Antibody replacements against a Micromonosporaceae histidine phosphatase

The site on this histidine phosphatase family protein from Micromonosporaceae posed a mixed chemical problem. Arginines, histidines and polar loops lay beside helices bearing aromatic and aliphatic side chains, so an antibody Fv had to cover greasy surface while finding partners for charged and hydrogen-bonding groups. All structures and binding effects described here were computed, and none was measured.

Target: MARTLLYLVRHGEQDPALGHSTDGGLSERGRRQADRLGRRLADDVLDHAPQPDEDAVGLRAAVDHFGADSAEDRYELVVTHNFVIGWFVRHVLDAPTWRWMSLNQENCGLTIVRWDTNRPPALVCFNDIGHL

Starting Fv: VH: EVQLQESGPSLVKPSQTLSLTCSVTGDSGTNQLWSWIRKFPGNKLEYMGYITDDGYINYHPSLKSRISITRDTSKNQHYLQLSSVTTEDTATYYCANNPGGYWGEGTLVTVSA VL: DIVLTQSPATLSVTPGDSVSLSCRASQSIRSDLHWYQQKSHESPRLLIKYATQLASGIPSRFSGSGSGTDFTLSINSVETEDFGMYFCQQADPFDYTFGGGTKLEIK

A model of the two together, with the target as the first chain:
């Protein structure tokens, strides 16, 4: 049966001087974090998925998309925010909604969720920073 | 304990952009949602949207085309811009910190020619 | 698009009475409901979080109950400072919505 591996990554540290919008650039440390993550992932062939839409409909649609049965294995990478990853993991584990406040990860931390056909989703790792 | 204070103009002309600032003092902790809410005449509340410290943004769908929320973490301020206002945007505007449940005092903004 | 319906719209009581205010969700929201109080010329104040948890500094005469679609805010022995508007709010950060409010007024 096919499986989906979803790699969720928090973006690198943002430059405070540029950070009063959603599109603020990375700090020097953030660029180093991104480079180290890139080296860790260099041997993987990952399809980049778009960041979920800003509202609840977009995020729930993304969860349904990644959790849907597939005829073939999927390996997808999403670069997003701490809050979004925390909510996603909370949802995958079916924890009480307020538990999103308990789920925090570092810039360029790596979280992996796996779906296997006909089995509940598995949290493979959360906030892995071994590459940093 | 968090304290929030709105500032900005109390009168805006139709078709212009409403701009408000929320100044925050006190220890807010982690995983905060820096939000804007408004109360219309008739006591109806609308949650307009929020921004997180990490830059994630969520907007009410009806406002998505004309709202912008931004944040300056160094000043501990977040900002609302609402473009193309009409008289239907007349409301008391509150900034808030969620889920902490802290609200600013609110500022009445009237949209009138 | 979850709709919160509050009832009654207005509740007239005498200080000392005990009252219950209702908030009904159009579909299950588990325990993701907050209650707020707003007195005239004041900002909303969080009373109850996640259906049943009393917020810091709120008197114990306030309590919340319910889950799923039916939620209740109870006030034991209403005091004169309790009169004002009460709002429920869906507490999932991707679905924040408010109910229409209940006005608690002196009889």
């Amino acid at each position: 049966m096919a499986r989906t591996l979803l790699y969720l990554v928090r973006h690198g540290e943002q430059d405070p001087a540029l950070g009063h919008s959603t599109d603020g650039g990375l700090s020097e440390r953030g660029r180093r974090q991104a480079d180290r993550l890139g080296r860790r992932l260099a041997d993987d062939v990952l399809d980049h998925a778009p960041q979920p839409d800003e509202d609840a409909v977009g995020l729930r649609a993304a969860v349904d998309h990644f959790g849907a049965d597939s005829a073939e294995d999927r390996y997808e990478l999403v670069v997003t925010h701490n809050f979004v990853i925390g909510w996603f993991v909370r949802h995958v584990l079916d924890a009480p909604t307020w538990r999103w406040m308990s789920l925090n990860q570092e810039n360029c931390g790596l979280t992996i969720v796996r779906w296997d056909t006909n089995r509940p989703p598995a949290l493979v790792c959360f906030n892995d920073i071994g590459h940093l | 304990e968090v304290q929030l204070q709105e500032s900005g103009p109390s009168l805006v002309k139709p078709s212009q952009t409403l701009s408000l600032t929320c100044s925050v003092t006190g220890d807010s902790g982690t995983n905060q949602l820096w939000s804007w809410i408004r109360k219309f005449p008739g006591n109806k509340l609308e949650y307009m949207g929020y921004i997180t410290d990490d830059g994630y943004i969520n907007y009410h769908p009806s406002l998505k085309s004309r709202i912008s929320i931004t944040r300056d973490t160094s000043k501990n301020q977040h900002y609302l811009q609402l473009s193309s206002v009409t008289t239907e945007d007349t409301a008391t505007y509150y900034c808030a910190n969620n889920p902490g449940g802290y609200w600013g005092e609110g500022t009445l903004v009237t949209v009138s020619a | 698009d979850i709709v919160l319906t509050q009832s009654p719209a207005t509740l007239s009581v005498t200080p000392g009475d005990s009252v219950s205010l209702s908030c009904r969700a159009s579909q299950s929201i588990r325990s993701d409901l907050h209650w707020y109080q707003q007195k005239s010329h004041e900002s909303p104040r969080l009373l109850i979080k996640y259906a049943t948890q009393l917020a810091s500094g709120i008197p114990s005469r306030f309590s919340g109950s319910g889950s799923g679609t039916d939620f209740t805010l109870s006030i034991n022995s209403v005091e004169t400072e309790d009169f004002g508007m009460y709002f429920c709010q869906q507490a999932d950060p991707f679905d924040y919505t408010f109910g229409g409010g209940t006005k608690l007024e002196i009889k």

Numbering runs sequentially along each chain. Antibody residues are marked heavy or light, and unmarked residues belong to the target. Each step was compared with the parent sequence, meaning the best design up to that point.

Step 1 was heavy D54S/G55P/Y59Q, which I read as a large loss in predicted affinity. In CDR-H2, heavy Asp54 had formed a salt bridge with Arg10, hydrogen-bonded to His11 and the Asn82 backbone, and rested against His81. Heavy Gly55 had grazed His81, and heavy Tyr59 had no stable contact. The variant could not be placed reliably on the target. Serine lacks the charge to pair with Arg10, though proline may also have distorted the loop.

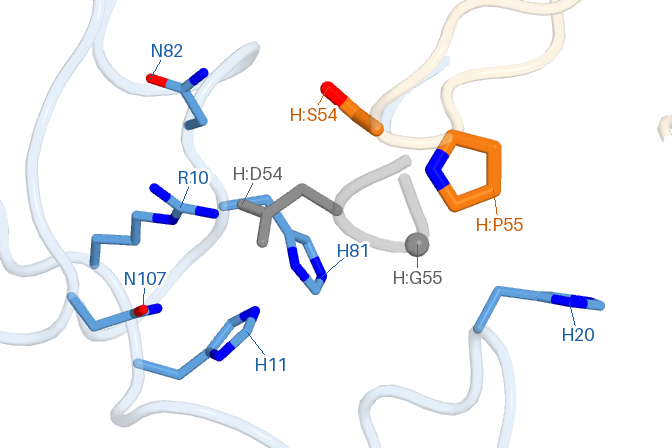
Heavy D54S/G55P near Arg10, His11, His81 and Asn82, with old side chains gray, new ones orange and target residues blue. These views use one predicted model apiece and draw its polar contacts as dashes; the text goes by what most predictions agree on, which may be fewer bonds.

In step 2, heavy Y56S with light P93Y was very harmful to predicted binding. Heavy Tyr56 had lain against His81, Phe83 and Val84 and hydrogen-bonded to the Glu54 backbone, while light Pro93 in CDR-L3 had met Phe83 and Trp100. No credible complex emerged. Removing one ring and enlarging another could each have spoiled the hydrophobic fit.

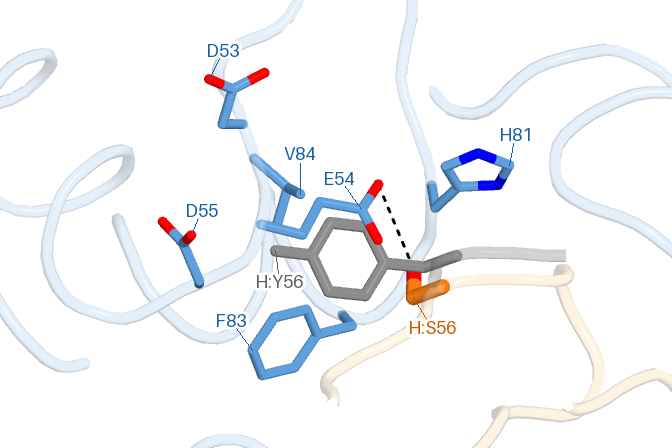
Heavy Y56S beside Glu54, His81, Phe83 and Val84.

Step 3 set heavy I57K with light F94D against the parent sequence, and the predicted advantage went to the variant. Light Phe94 had contacted Ala56, Leu59, Phe83 and Trp87. The aspartate instead sat against Gly58, Leu59 and Arg60, hydrogen-bonded to the backbones of the latter two and formed a salt bridge with Arg60. A carboxylate suits exposed backbone amides beside a positive charge, which plausibly outweighed the lost ring. Heavy Lys57 only brushed Ser21 and Asp53, where isoleucine had made no lasting contact, but its share was not isolated. Heavy Tyr56 also gained contact with Leu59. Both replacements were carried forward.

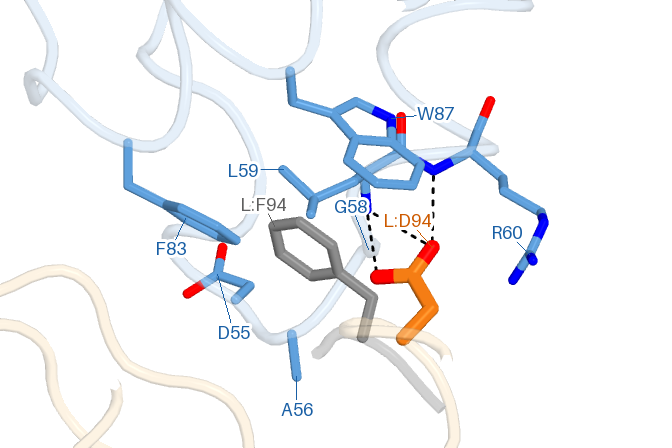
Light F94D among Gly58, Leu59, Arg60, Phe83 and Trp87.

Step 4, light A91F/P93L, was predicted to leave a much poorer binder. Light position 91 skimmed Thr97 with either side chain. Light Pro93, by then against Leu59, Phe83 and Trp87, gave way to a leucine touching Arg60 and Trp87. Light Asp94 lost its Gly58 contact and its bond to the Leu59 backbone, suggesting that CDR-L3 had shifted. New contacts from heavy Asn31 evidently did not compensate.

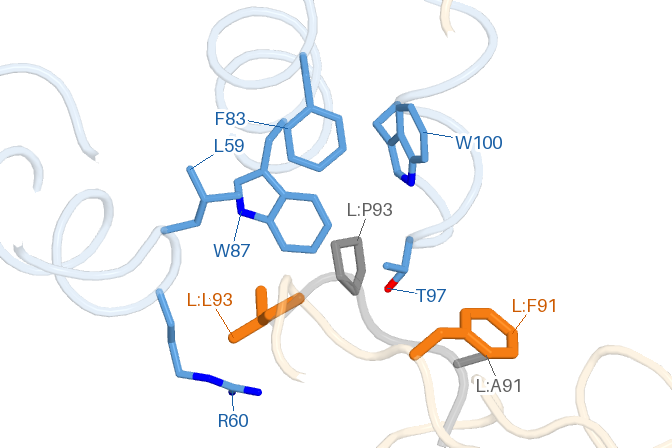
Light A91F/P93L with Leu59, Arg60, Phe83, Trp87 and Thr97.

My read on step 5, light Y50Q/A91I, was probably no real difference in predicted affinity. Glutamine lay against Trp98 as light Tyr50 had in CDR-L2, and light Ile91 remained marginal to Thr97. Heavy-chain contacts around Phe83 and Met101 were reshuffled. The Trp98 contact apparently did not require an aromatic partner. The parent sequence was kept.

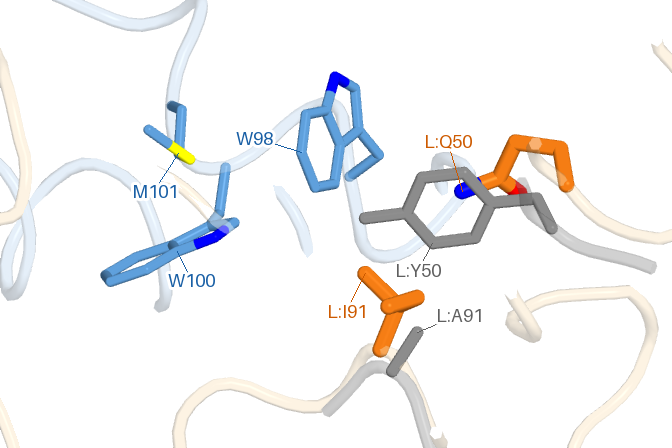
Light Y50Q/A91I near Trp98, Trp100 and Met101.

For modelled binding, step 6, heavy L33I/D54T with light A91H, was severely detrimental. Heavy Leu33 in CDR-H1 had covered Phe83 and Trp100, heavy Asp54 had held its network around Arg10, and light Ala91 had hardly reached Thr97. The variant found no dependable position. Threonine could not supply the salt bridge, but altered branching at heavy position 33 or the added histidine may also have contributed.

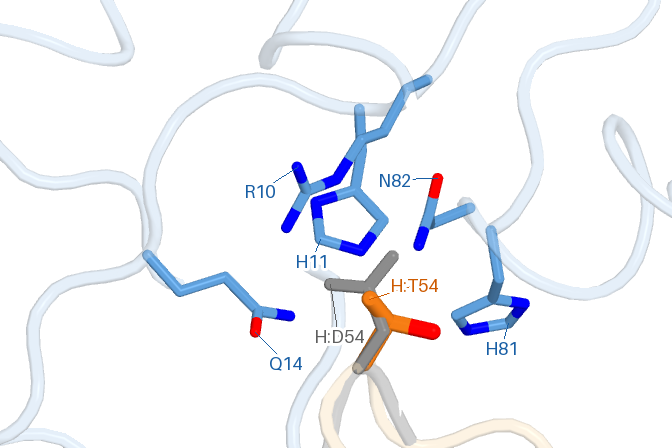
Heavy D54T laid onto the earlier design's pose, near Arg10, His11, His81 and Asn82.

In step 7, heavy D54N with light D92N faced the parent sequence, and the prediction strongly favored the parent. Heavy Asp54 had paired with Arg10, and light Asp92 with Arg60. Asparagine keeps roughly the same shape and can still hydrogen-bond, yet the binding geometry became uncertain. That pointed to charge as important at one or both positions.

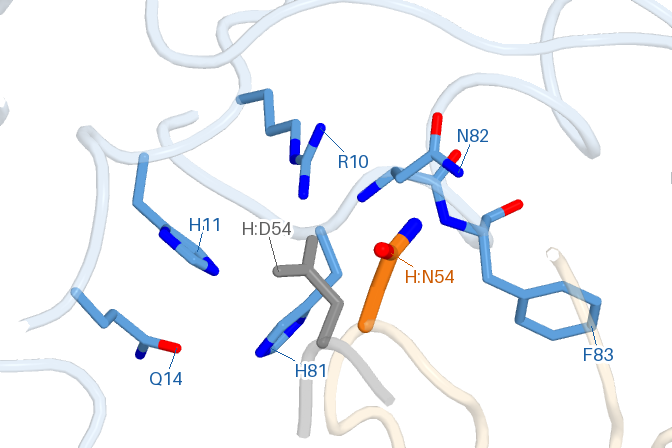
Heavy D54N superimposed on the earlier design's pose, beside Arg10, His11, His81 and Asn82.

Step 8, heavy S28P/N58Y with light Y96F, was expected to leave binding essentially unchanged. Neither heavy position engaged the target steadily before or after, and light position 96 lost only a faint touch on Trp100. Heavy Asn31 traded Met101 for Phe83, and heavy Tyr50 left Phe83. The replaced positions seemed peripheral, and the parent sequence stayed.

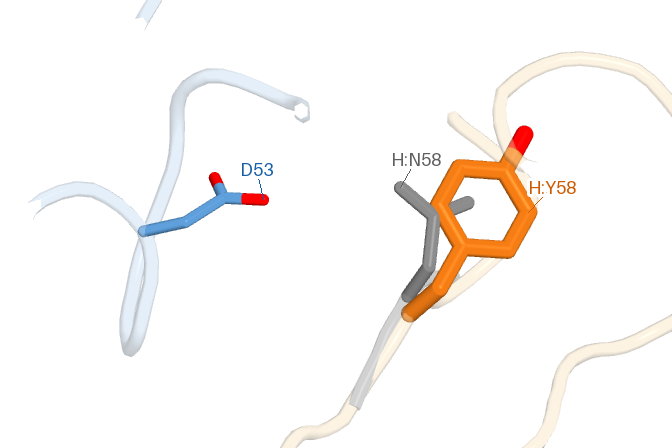
Heavy N58Y with the target's Asp53.

I read step 9, heavy D54K/G55T/Y56R, as a steep fall in computed affinity. Heavy Asp54 had paired with Arg10, heavy Gly55 had grazed His81, and heavy Tyr56 had spanned Asp53, Leu59, His81, Phe83 and Val84. No trustworthy arrangement was obtained. Lysine would bring like charge toward Arg10, and arginine would put another charge on a largely nonpolar patch.

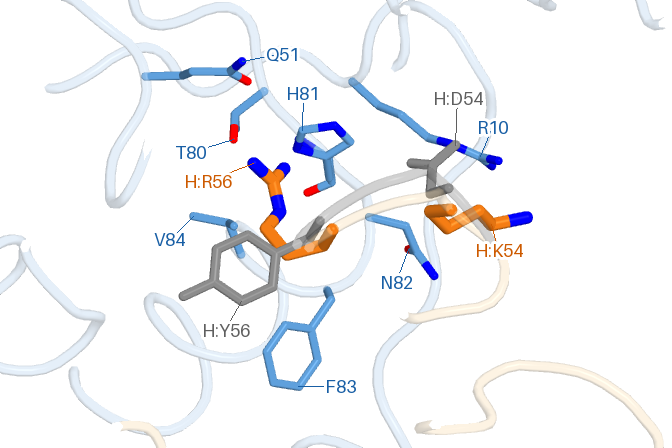
Heavy D54K/Y56R overlaid on the earlier design's pose, near Arg10, His81, Phe83 and Val84.

In step 10, heavy Q32F with light R30G/A91V was beneficial to predicted binding. Light Arg30 in CDR-L1 had sat close to Arg90, and glycine removed that like-charge pairing without making a contact of its own. Heavy Phe32 lightly touched Phe83 and Met101, which the glutamine had not steadily reached, and light Val91 still only skimmed Thr97. Heavy Leu33 gained Met101, while heavy Asn31 lost its hold on Asn82 and Met101. Relief of repulsion and extra nonpolar contact were both plausible causes, and neither was tested alone. All three replacements entered the parent sequence.

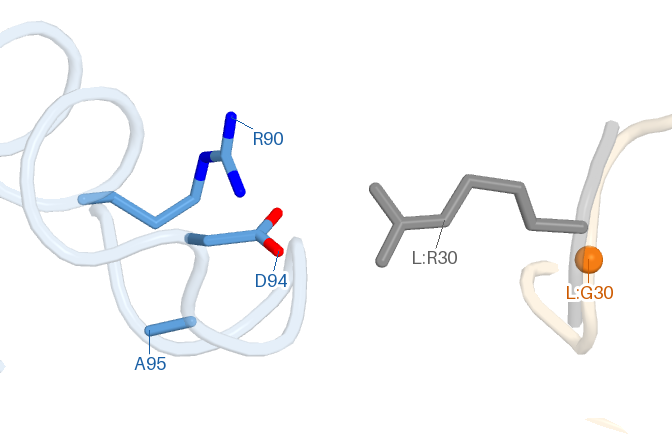
Light R30G near the target's Arg90, Asp94 and Ala95.

Step 11 compared heavy N58P plus light D32T with the new parent sequence, which held a wide predicted advantage. Light Asp32 in CDR-L1 had both touched and hydrogen-bonded to Thr97, whereas threonine kept only the touch. Heavy position 58 lost a glancing contact with Gly58. These small changes did not fully explain so large a drop, and proline may have strained the heavy backbone.

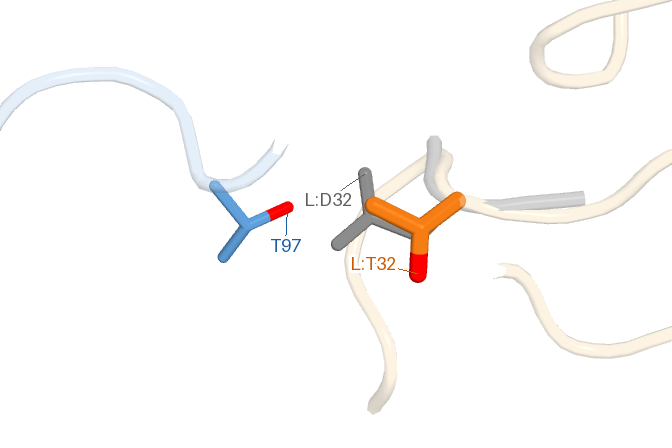
Light D32T beside Thr97.

Step 12, heavy Y50H with light P93A, was predicted to yield a far weaker binder. Heavy Tyr50 in CDR-H2 had rested on Trp100, and light Pro93 on Leu59, Trp87 and Trp100. The variant had no well-defined placement. Both replacements reduced the nonpolar surface offered to Trp100, and alanine may also have loosened CDR-L3.

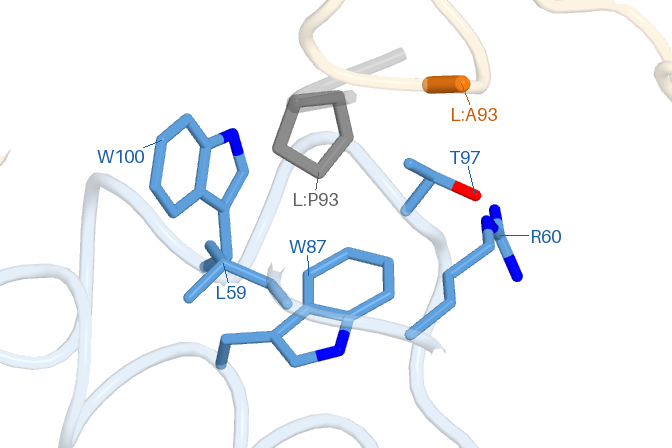
Light P93A laid onto the earlier design's pose, among Leu59, Trp87 and Trp100.

My reading of step 13, heavy F32I/D54S, was a major loss of predicted affinity. Heavy Phe32 had only fringed Phe83 and Met101, while heavy Asp54 had engaged Arg10, His11, His81 and Asn82. The complex could not be modelled with confidence. Given that imbalance in contacts, losing the aspartate seemed the likelier cause.

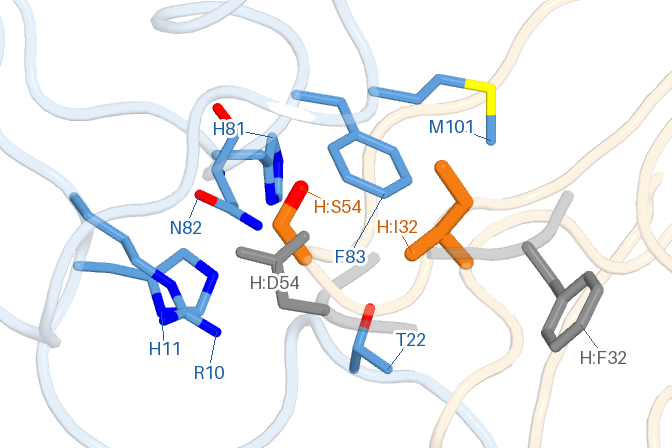
Heavy F32I/D54S superimposed on the earlier design's pose, with Arg10, His11, Phe83 and Met101.

For computed binding, step 14, heavy P99M with light D32N/D94K, was highly damaging. Heavy Pro99 in CDR-H3 had contacted Met101, light Asp32 had bonded to Thr97, and light Asp94 had bonded to the Leu59 and Arg60 backbones. No reliable complex resulted. Lysine cannot accept those backbone hydrogen bonds and would approach Arg60 with like charge, although all three contact points changed together.

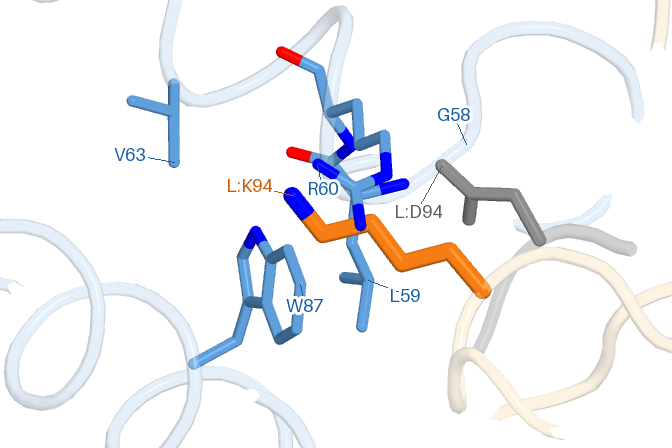
Light D94K overlaid on the earlier design's pose, beside Gly58, Leu59 and Arg60.

Step 15 matched heavy D54I/Y56K plus light Y96W against the parent sequence, and the parent was far ahead in the prediction. Heavy Asp54 had held Arg10 and its neighbors, heavy Tyr56 had covered Leu59, His81 and Val84, and light Tyr96 had brushed Trp100. The variant's position was unresolved. The heavy replacements probably inverted the needed chemistry, offering hydrocarbon to a polar pocket and charge to a greasy patch.

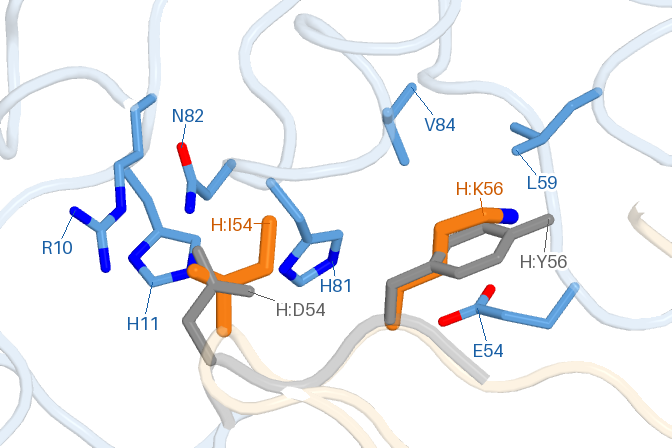
Heavy D54I/Y56K laid onto the earlier design's pose, near Arg10, Leu59, His81 and Val84.

Step 16, heavy D54S with light Y50L, was expected to make the Fv a much worse binder. The original side chains had engaged the Arg10 pocket and Trp98 respectively, and the variant lacked a convincing fit. Since light position 50 had accepted glutamine in step 5, suspicion fell mainly on the serine, though leucine was not cleared.

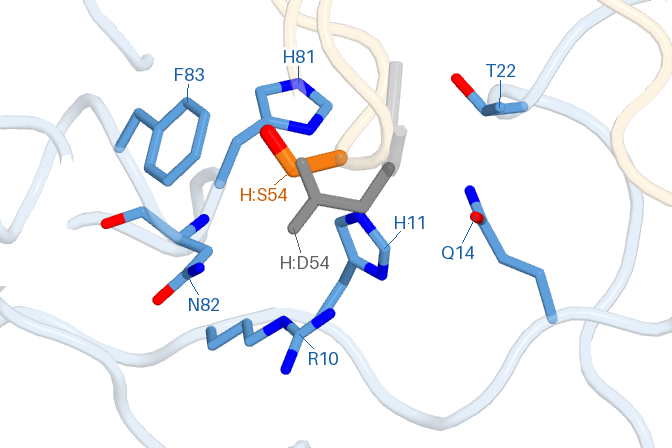
Heavy D54S superimposed on the earlier design's pose, with Arg10, His11, His81 and Asn82.

I read step 17, heavy D53N/D54E, as another large decline in predicted affinity. Heavy Asp53 had made no steady contact, and glutamate preserved the charge that heavy Asp54 presented to Arg10, yet no dependable complex formed. The extra methylene may have misplaced the carboxylate among His11, His81 and Asn82, or heavy Asp53 may have supported the loop.

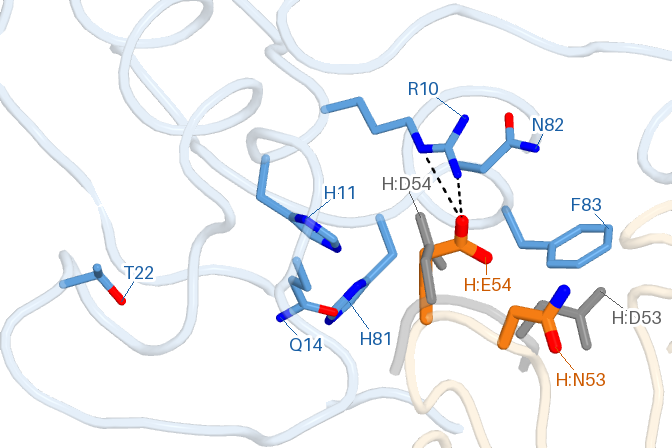
Heavy D53N/D54E near Arg10, His11, His81 and Asn82.

The best design overall came from step 10 and carried heavy Q32F/I57K and light R30G/A91V/F94D. It was predicted to bind far better than the starting Fv, with moderate confidence in the modelled interface.

Final Fv: VH: EVQLQESGPSLVKPSQTLSLTCSVTGDSGTNFLWSWIRKFPGNKLEYMGYITDDGYKNYHPSLKSRISITRDTSKNQHYLQLSSVTTEDTATYYCANNPGGYWGEGTLVTVSA VL: DIVLTQSPATLSVTPGDSVSLSCRASQSIGSDLHWYQQKSHESPRLLIKYATQLASGIPSRFSGSGSGTDFTLSINSVETEDFGMYFCQQVDPDDYTFGGGTKLEIK

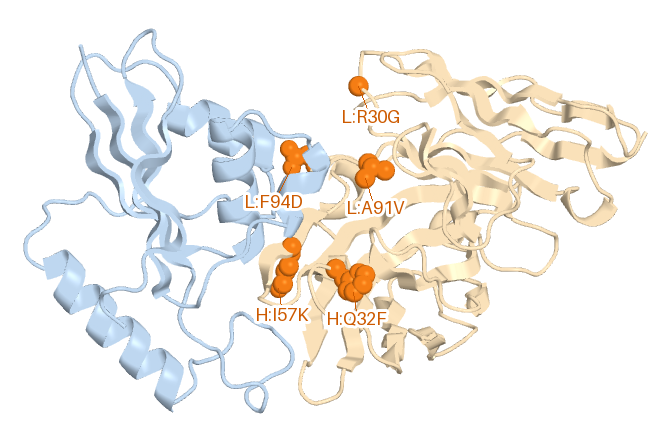
The whole final complex, with the target pale blue, the binder pale orange and side chains that differ from the start as orange spheres.

The predictions favored short acidic side chains on either side of a hydrophobic center. Heavy Asp54 served Arg10, His11, His81 and Asn82, and every variant replacing it fared far worse, though always with other replacements present. On the other side, light Asp94 bonded to the Leu59 and Arg60 backbones while light Asp92 paired with Arg60. Light Asp32 supplied a hydrogen bond to Thr97.

In the center, the models favored rings and aliphatic side chains: heavy Tyr56 on Leu59, His81 and Val84, heavy Leu33 on Phe83, Trp100 and Met101, heavy Tyr50 on Trp100, heavy Pro99 on Met101, and compact light Pro93 on Leu59, Trp87 and Trp100. Heavy positions 28 and 58 and light positions 50, 91 and 96 each tolerated at least one alternative. The predictions argued against positive charge facing Arg10, Arg60 or Arg90, against neutralizing or lengthening heavy Asp54, and against giving up the rings of heavy Tyr56 and light Pro93.